# Tuning a minibinder against 2-iminobutanoate/2-iminopropanoate deaminase

A phenylalanine on a helix, beside a beta strand, is the landmark of this site on 2-iminobutanoate/2-iminopropanoate deaminase from the Terrabacteria group. Every structure here is computed, and every binding verdict comes from scoring those modelled interfaces, not from measurement.

Target sequence: MKIIDSKNAPKAIGPYSQAIELSNGLMFLSGQLGLVPETMELEKGIEAQTNQILKNIENVLKEAGYEKNNVVKTTILLSDINDFTVVNEIYGKFFEDHKPARSTFAVKALPKNALIEIEAIAHK

Starting minibinder, 88 residues: RSEVAVRLSGRNADEMIKRAFELLKANGYGNFLVGLIDHSAGDEGTFILFVEVDDDDAEELLELLEAFAEEVEAENEDLDASAVVLDS

Computed backbone of the complex, before any changes:
């Protein structure tokens, strides 16, 4: 079991890791918010938060020697269901022809009053 | 209050659910969405949208979503679509 810690993603500030990699190549990433790693401030608006989340996920992947095509499952958490279509467009552009299994649902609240959180599972 | 659900399942469901959101917004229901299920993999997926409305509006909304469901099924070979009023 390997703990992943990227300087280019928001640092873990609680009892969690950015990701855990298993010896069989399966990796579990913690949920990401649209936080800028350098400032730990949340981007403003659904588009900026979504883009920052995907960047943060990609940086955690790179730290462990993975790439976005290794993502096999995503879970998208929304504070407002009406944001689904704009998030889906950005998400689709990020993954291009790669289509991870996905679940999306709305929640009552996210940390820091975020509009969106995405968690991922990867395998190489 | 009443809940009406529209379900899309199969190929091209992610494009058709985008149309469902647009339809609901265009008809004044955009602020009445109360739930979403999205279970997608590859080119296929299952989406369910839940809309909560006054009891007096439920039949009209159901008819709108049933017409939409019939349209998208006719346009998409491997897509199942339906709408239902959920019992409280």

The target offers a helical patch (Ile81, Asn82, Phe84, Thr85, Asn88, Glu89) and a strand running from Ala101 to Ala106. Each candidate carries binder mutations and is compared with the parent, the best design so far.

## Candidate 1

Leu36 and Asp38, on the binder's second strand, both touch target Phe84 and Thr104. Asp38 also hydrogen-bonds to Thr104 and forms a salt bridge with target Arg102. How would you describe the impact of Leu36 to Val and Asp38 to Glu?

Prediction: Negative, most likely. No reliable pose emerges. The shorter valine may fall short of Phe84, though the two effects cannot be separated.

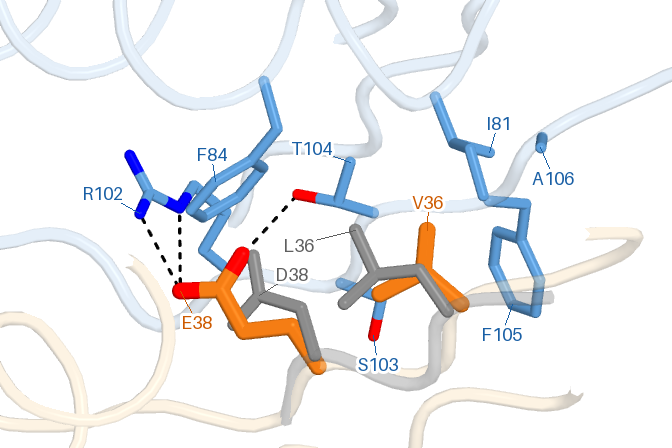
Leu36 to Val and Asp38 to Glu near target Phe84, Arg102 and Thr104, with old side chains gray, new ones orange and target residues blue. Throughout, dashed lines are the polar contacts of just the one model drawn; the discussion ignores those that don't recur across predictions.

## Candidate 2

Binder loop residue Leu33 rests against target Ile81, while His39 grazes target Arg102 and Ser103. What's the verdict on Leu33 to Phe and His39 to Asn?

Prediction: Unfavorable, with weaker binding expected. The binder's placement becomes uncertain. A rigid ring may fit Ile81 less well than leucine does.

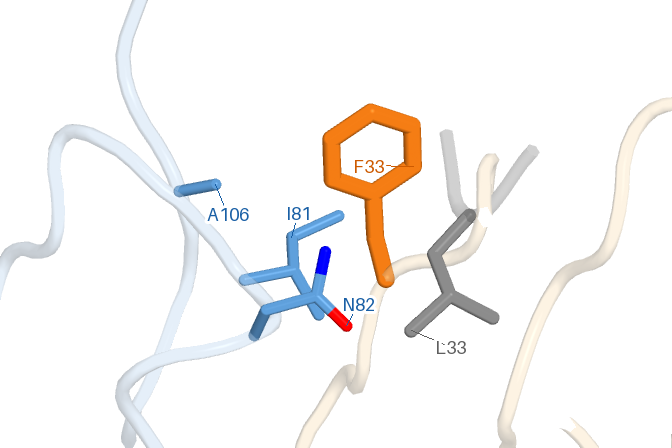
Leu33 to Phe near target Ile81, overlaid on the parent's pose.

## Candidate 3

Asp14, on the binder's first helix, skims target Asn88, and strand residue Gly35 skims target Ile81. Do Asp14 to Leu and Gly35 to Leu hurt or help?

Prediction: They hurt. No convincing complex forms. Leucine might crowd position 35, or suit the polar surroundings of position 14 poorly.

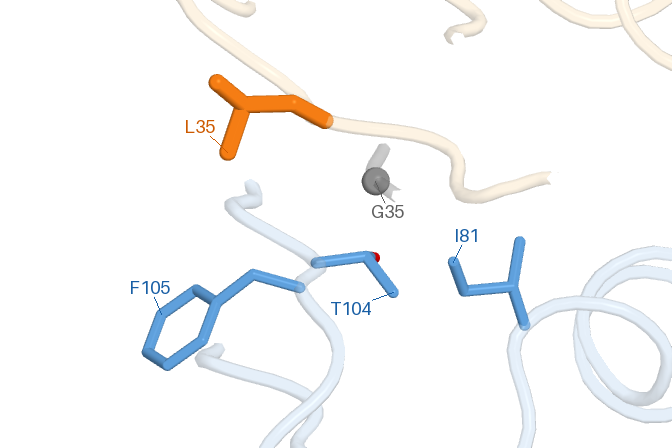
Gly35 to Leu near target Ile81 and Phe105, overlaid on the parent's pose.

## Candidate 4

The backbone of binder loop residue Gly30 hydrogen-bonds to target Asn82, and Asp38 engages target Phe84, Arg102 and Thr104. What is the impact of Gly30 to Ala and Asp38 to Glu?

Prediction: Strongly positive, most likely, and this becomes the parent. Ala30 keeps the backbone bond. Glu38 keeps the salt bridge and Thr104 bonds but leaves Phe84, which binder Ile17 now touches. Leu36 gains contact with target Ile81 and a backbone bond to target Ala106, while Asp43 loses its salt bridge to target Lys99. Alanine may steady the loop, and glutamate's reach may let the strands settle together, but neither earns the credit alone.

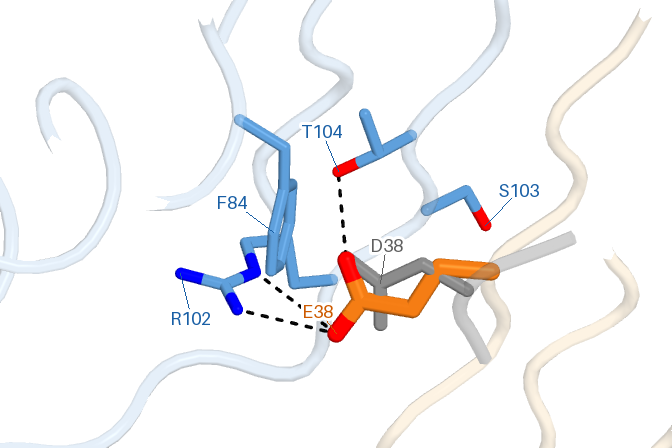
Asp38 to Glu beside target Phe84, Arg102 and Thr104.

## Candidate 5

Binder helix residue Phe21 lies against target Ile81 and Phe84, and strand residue Ile37 brushes target Thr104 and Phe105. What's the verdict on Phe21 to Tyr and Ile37 to Tyr?

Prediction: Very unfavorable, with much weaker binding expected. The model finds no dependable arrangement. Burying a hydroxyl against the hydrophobic patch could be costly.

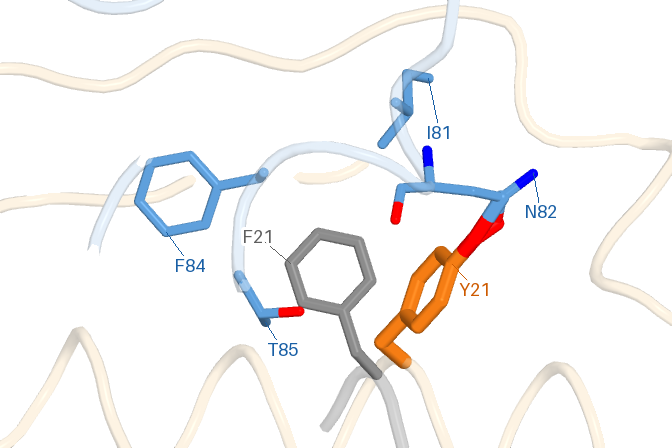
Phe21 to Tyr beside target Ile81 and Phe84.

## Candidate 6

Ile17, on the binder's first helix, and Phe47, on its third strand, both contact target Phe84. Do Ile17 to Phe and Phe47 to Leu hurt or help?

Prediction: They help, and both carry forward. Phe17 meets Phe84, Leu47 makes no lasting target contact, and binder Glu38 now reaches Phe84 too. The helix may be a better place for an aromatic partner, with the smaller leucine making room.

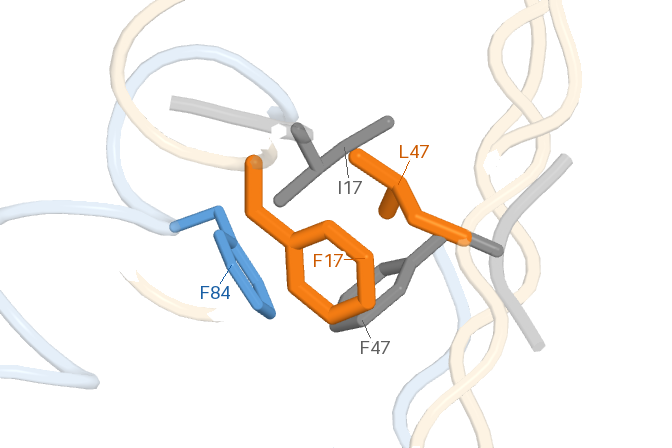
Ile17 to Phe and Phe47 to Leu around target Phe84.

## Candidate 7

Binder Phe21 now covers target Ile81, Phe84 and Thr85, and Leu33 also touches Ile81. How would you describe the impact of Phe21 to Leu and Leu33 to Asn?

Prediction: Strongly negative, most likely. The binder has no clear placement. One smaller and one polar side chain plausibly strip hydrophobic cover from Ile81.

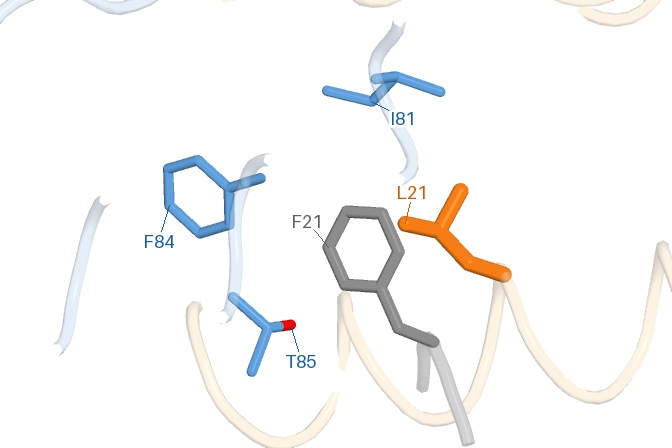
Phe21 to Leu beside target Ile81, Phe84 and Thr85.

## Candidate 8

Binder Asp14 lightly touches target Asn88, and Leu33 leans on target Ile81. What's the verdict on Asp14 to His and Leu33 to His?

Prediction: Unfavorable, with far weaker binding expected. No trustworthy pose results. Histidine's polar ring is probably a poor partner for isoleucine.

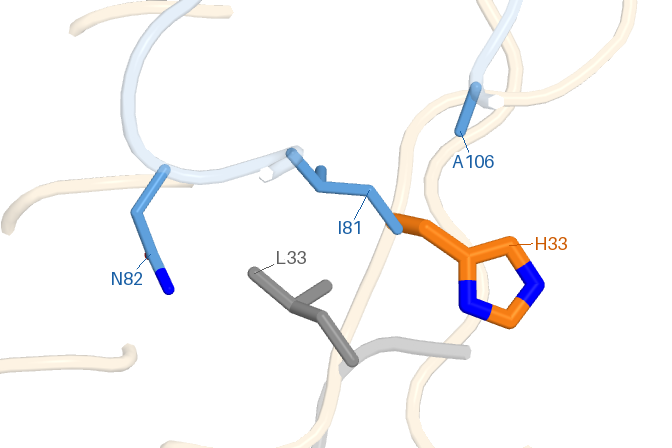
Leu33 to His near target Ile81, overlaid on the parent's pose.

## Candidate 9

Binder Ala30 and Ser40 make backbone hydrogen bonds to target Asn82 and Arg102, respectively. Do Ala30 to Thr and Ser40 to Phe hurt or help?

Prediction: They hurt badly. The complex is left unresolved. Backbone bonds need a close approach, which either bulkier side chain could obstruct.

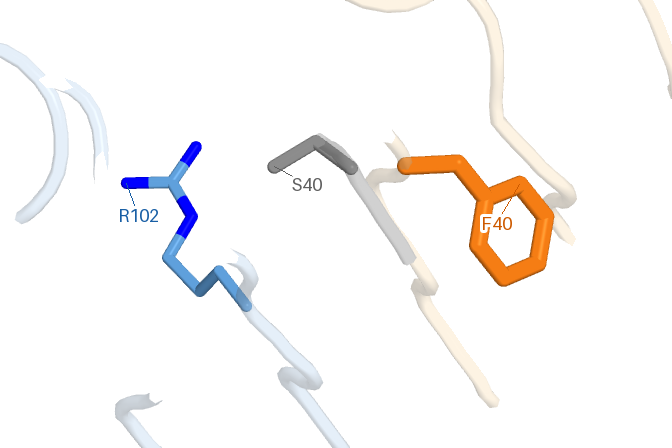
Ser40 to Phe beside target Arg102.

## Candidate 10

Binder Phe17 sits against target Phe84, while Leu49, on the third strand, just reaches target Ile81. What is the impact of Phe17 to Trp and Leu49 to Ile?

Prediction: Sharply negative, most likely. No reliable docking appears. Tryptophan may be too large here, or isoleucine's branching may disturb the binder's own packing.

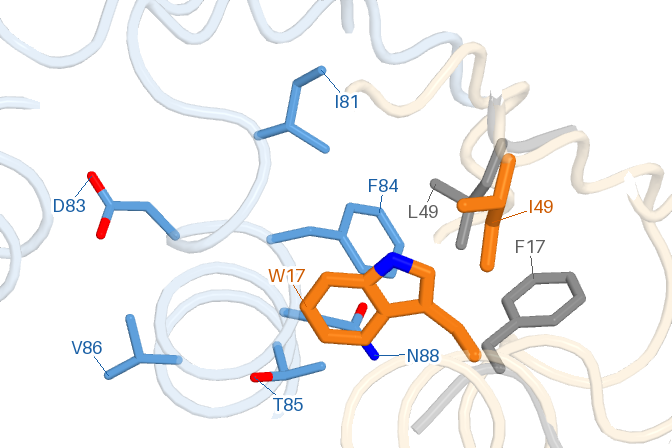
Phe17 to Trp and Leu49 to Ile near target Ile81 and Phe84, overlaid on the parent's pose.

## Candidate 11

Binder Phe21 and Leu33 share target Ile81, with Phe21 also spanning target Phe84 and Thr85. What's the verdict on Phe21 to Leu and Leu33 to Ala?

Prediction: Unfavorable, with much weaker binding expected. The pose is uncertain. Both replacements are nonpolar but smaller, suggesting that this patch needs volume as well as hydrophobicity.

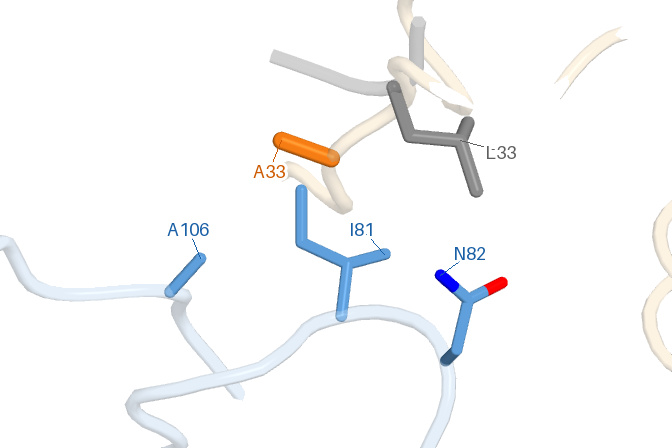
Leu33 to Ala near target Ile81, overlaid on the parent's pose.

## Candidate 12

Binder Ala30 bonds to target Asn82, and Glu38 engages target Phe84, Arg102 and Thr104. Do Ala30 to Ser and Glu38 to Asp hurt or help?

Prediction: They hurt greatly. No credible pose remains. These mutations alter both positions changed in candidate 4, again suggesting that alanine, the longer acid or their combination matters.

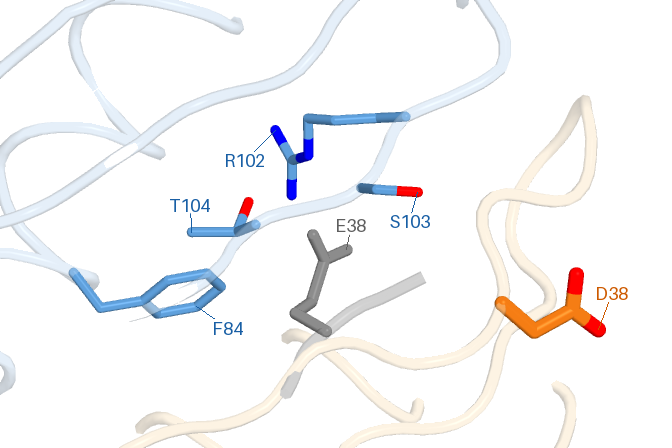
Glu38 to Asp near target Arg102 and Thr104, overlaid on the parent's pose.

## Candidate 13

Binder helix residue Lys18 rests on target Thr85. Leu36 touches target Ile81, Phe84, Thr104 and Phe105, and shares a backbone bond with target Ala106. How would you describe the impact of Lys18 to His and Leu36 to Met?

Prediction: Strongly negative, most likely. His18 only grazes Thr85, and Met36 loses Phe105 and the Ala106 bond. Binder Asp14 gains contacts with target Phe84, Asn88 and Arg102, but Phe21 loses Ile81, Phe84 and Thr85. The binder's helix seems to tilt, sacrificing valuable hydrophobic contact.

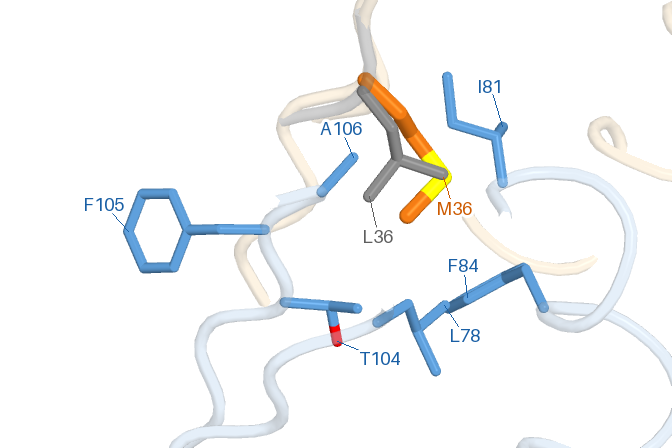
Leu36 to Met among target Ile81, Phe84, Thr104 and Phe105.

## Candidate 14

Binder Leu33 contacts target Ile81, while Asp57, on the second helix, has no consistent target partner. What's the verdict on Leu33 to Met and Asp57 to Glu?

Prediction: Unfavorable, with far weaker binding expected. The model cannot place the binder reliably. Position 33 is the likelier cause, as flexible methionine lacks leucine's branched shape.

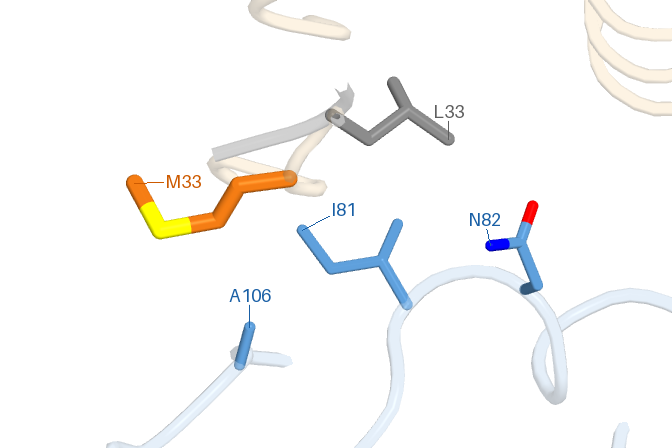
Leu33 to Met near target Ile81, overlaid on the parent's pose.

## Candidate 15

Binder Lys18 touches target Thr85, and Glu38 meets target Phe84, Arg102 and Thr104. Do Lys18 to Ala and Glu38 to Asp hurt or help?

Prediction: They hurt severely. Both new residues keep those contacts, and binder Asp14 and Ser40 gain polar ones. However, Leu36 loses target Ile81 and Phe84, and His39 loses a hydrogen bond to target Ser103. The shorter acid may pull the strand out of position, though losing lysine could also contribute.

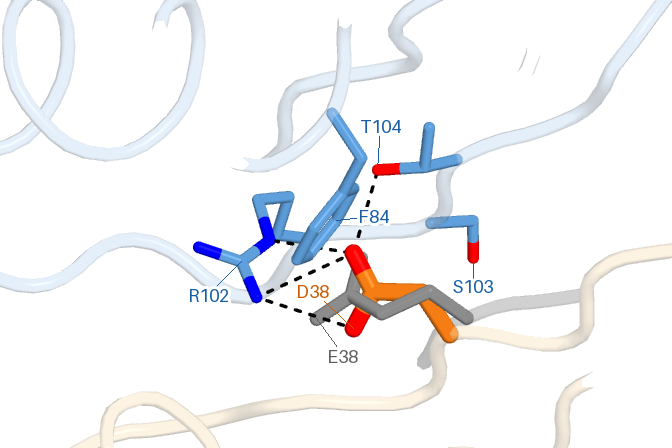
Glu38 to Asp beside target Phe84, Arg102 and Thr104.

## Candidate 16

Binder Leu33 covers target Ile81, and Glu38 links target Phe84, Arg102 and Thr104. What is the impact of Leu33 to Met and Glu38 to Asp?

Prediction: Heavily negative, most likely. No dependable complex emerges. Each mutation appears in an earlier losing pair, so both may contribute.

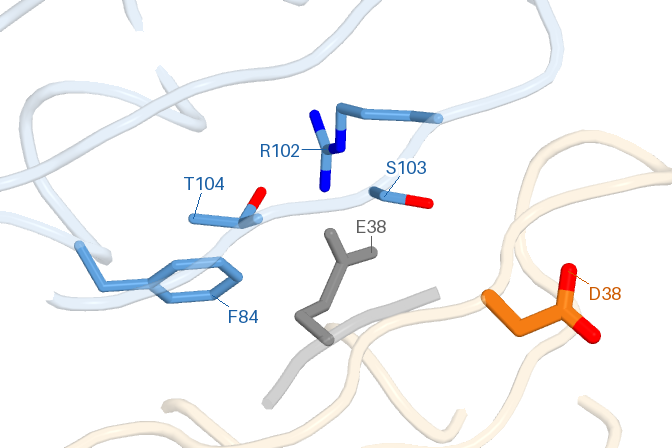
Glu38 to Asp near target Phe84 and Arg102, overlaid on the parent's pose.

## Candidate 17

Binder loop residues Glu77 and Ser88 make no persistent contact with the target. What's the verdict on Glu77 to Pro and Ser88 to Gln?

Prediction: Favorable, with stronger binding expected, and both are kept. Neither new residue engages the target. Binder Asp14 gains a hydrogen bond to target Asn88, while Phe21 loses target Thr85. These contacts do not readily explain the gain.

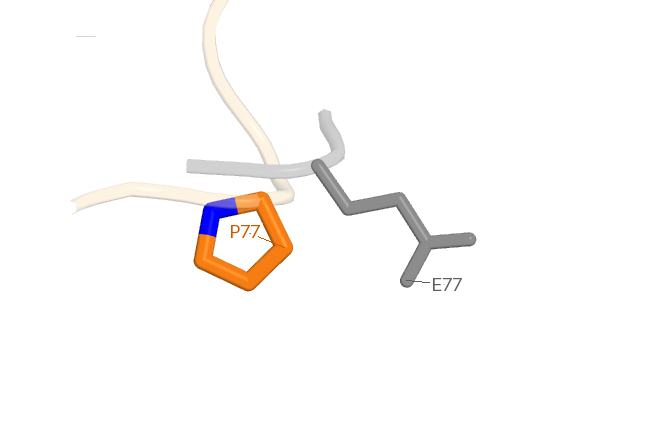
Glu77 to Pro, with no target residue close enough to draw.

## What this target wants

Candidate 17 is the best overall, with predicted binding far better than the starting design's. It carries Ile17 to Phe, Gly30 to Ala, Asp38 to Glu, Phe47 to Leu, Glu77 to Pro and Ser88 to Gln.

Final sequence: RSEVAVRLSGRNADEMFKRAFELLKANGYANFLVGLIEHSAGDEGTLILFVEVDDDDAEELLELLEAFAEEVEAENPDLDASAVVLDQ

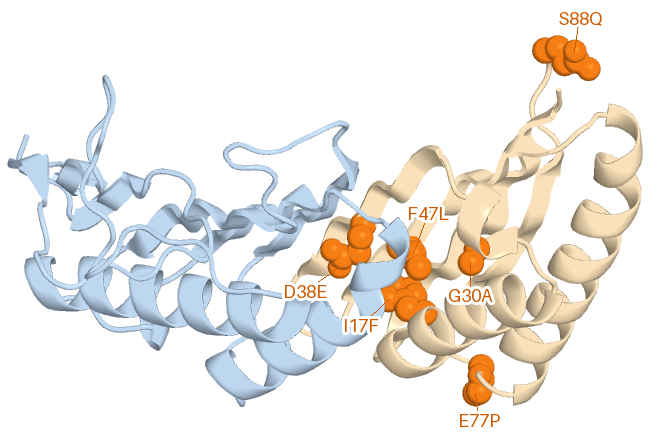
The final complex, with the target pale blue, the binder pale orange and side chains that differ from the start as orange spheres.

The predictions favor closely fitted hydrophobic cover for target Ile81 and Phe84: phenylalanines at binder positions 17 and 21, and leucines at 33 and 36.

They also favor pairing with the target's strand through the backbones of binder Glu38 and Ser40. Glutamate's side chain binds target Arg102 and Thr104, His39 hydrogen-bonds to target Ser103, and small Ala30 holds target Asn82 through its backbone. At the rim, binder Asp14, Lys18 and Asp43 meet target Asn88, Glu89 and Lys99, respectively.

Because mutations come in pairs, individual preferences remain inferences. The predictions discourage replacing binder Phe21, Leu33 or Leu36, even conservatively, as well as shortening Lys18 or Glu38. They also disfavor tryptophan at 17, serine or threonine at 30, and bulk at 35 or 40. Extra polar contacts do not appear to repay lost packing around target Ile81 and Phe84.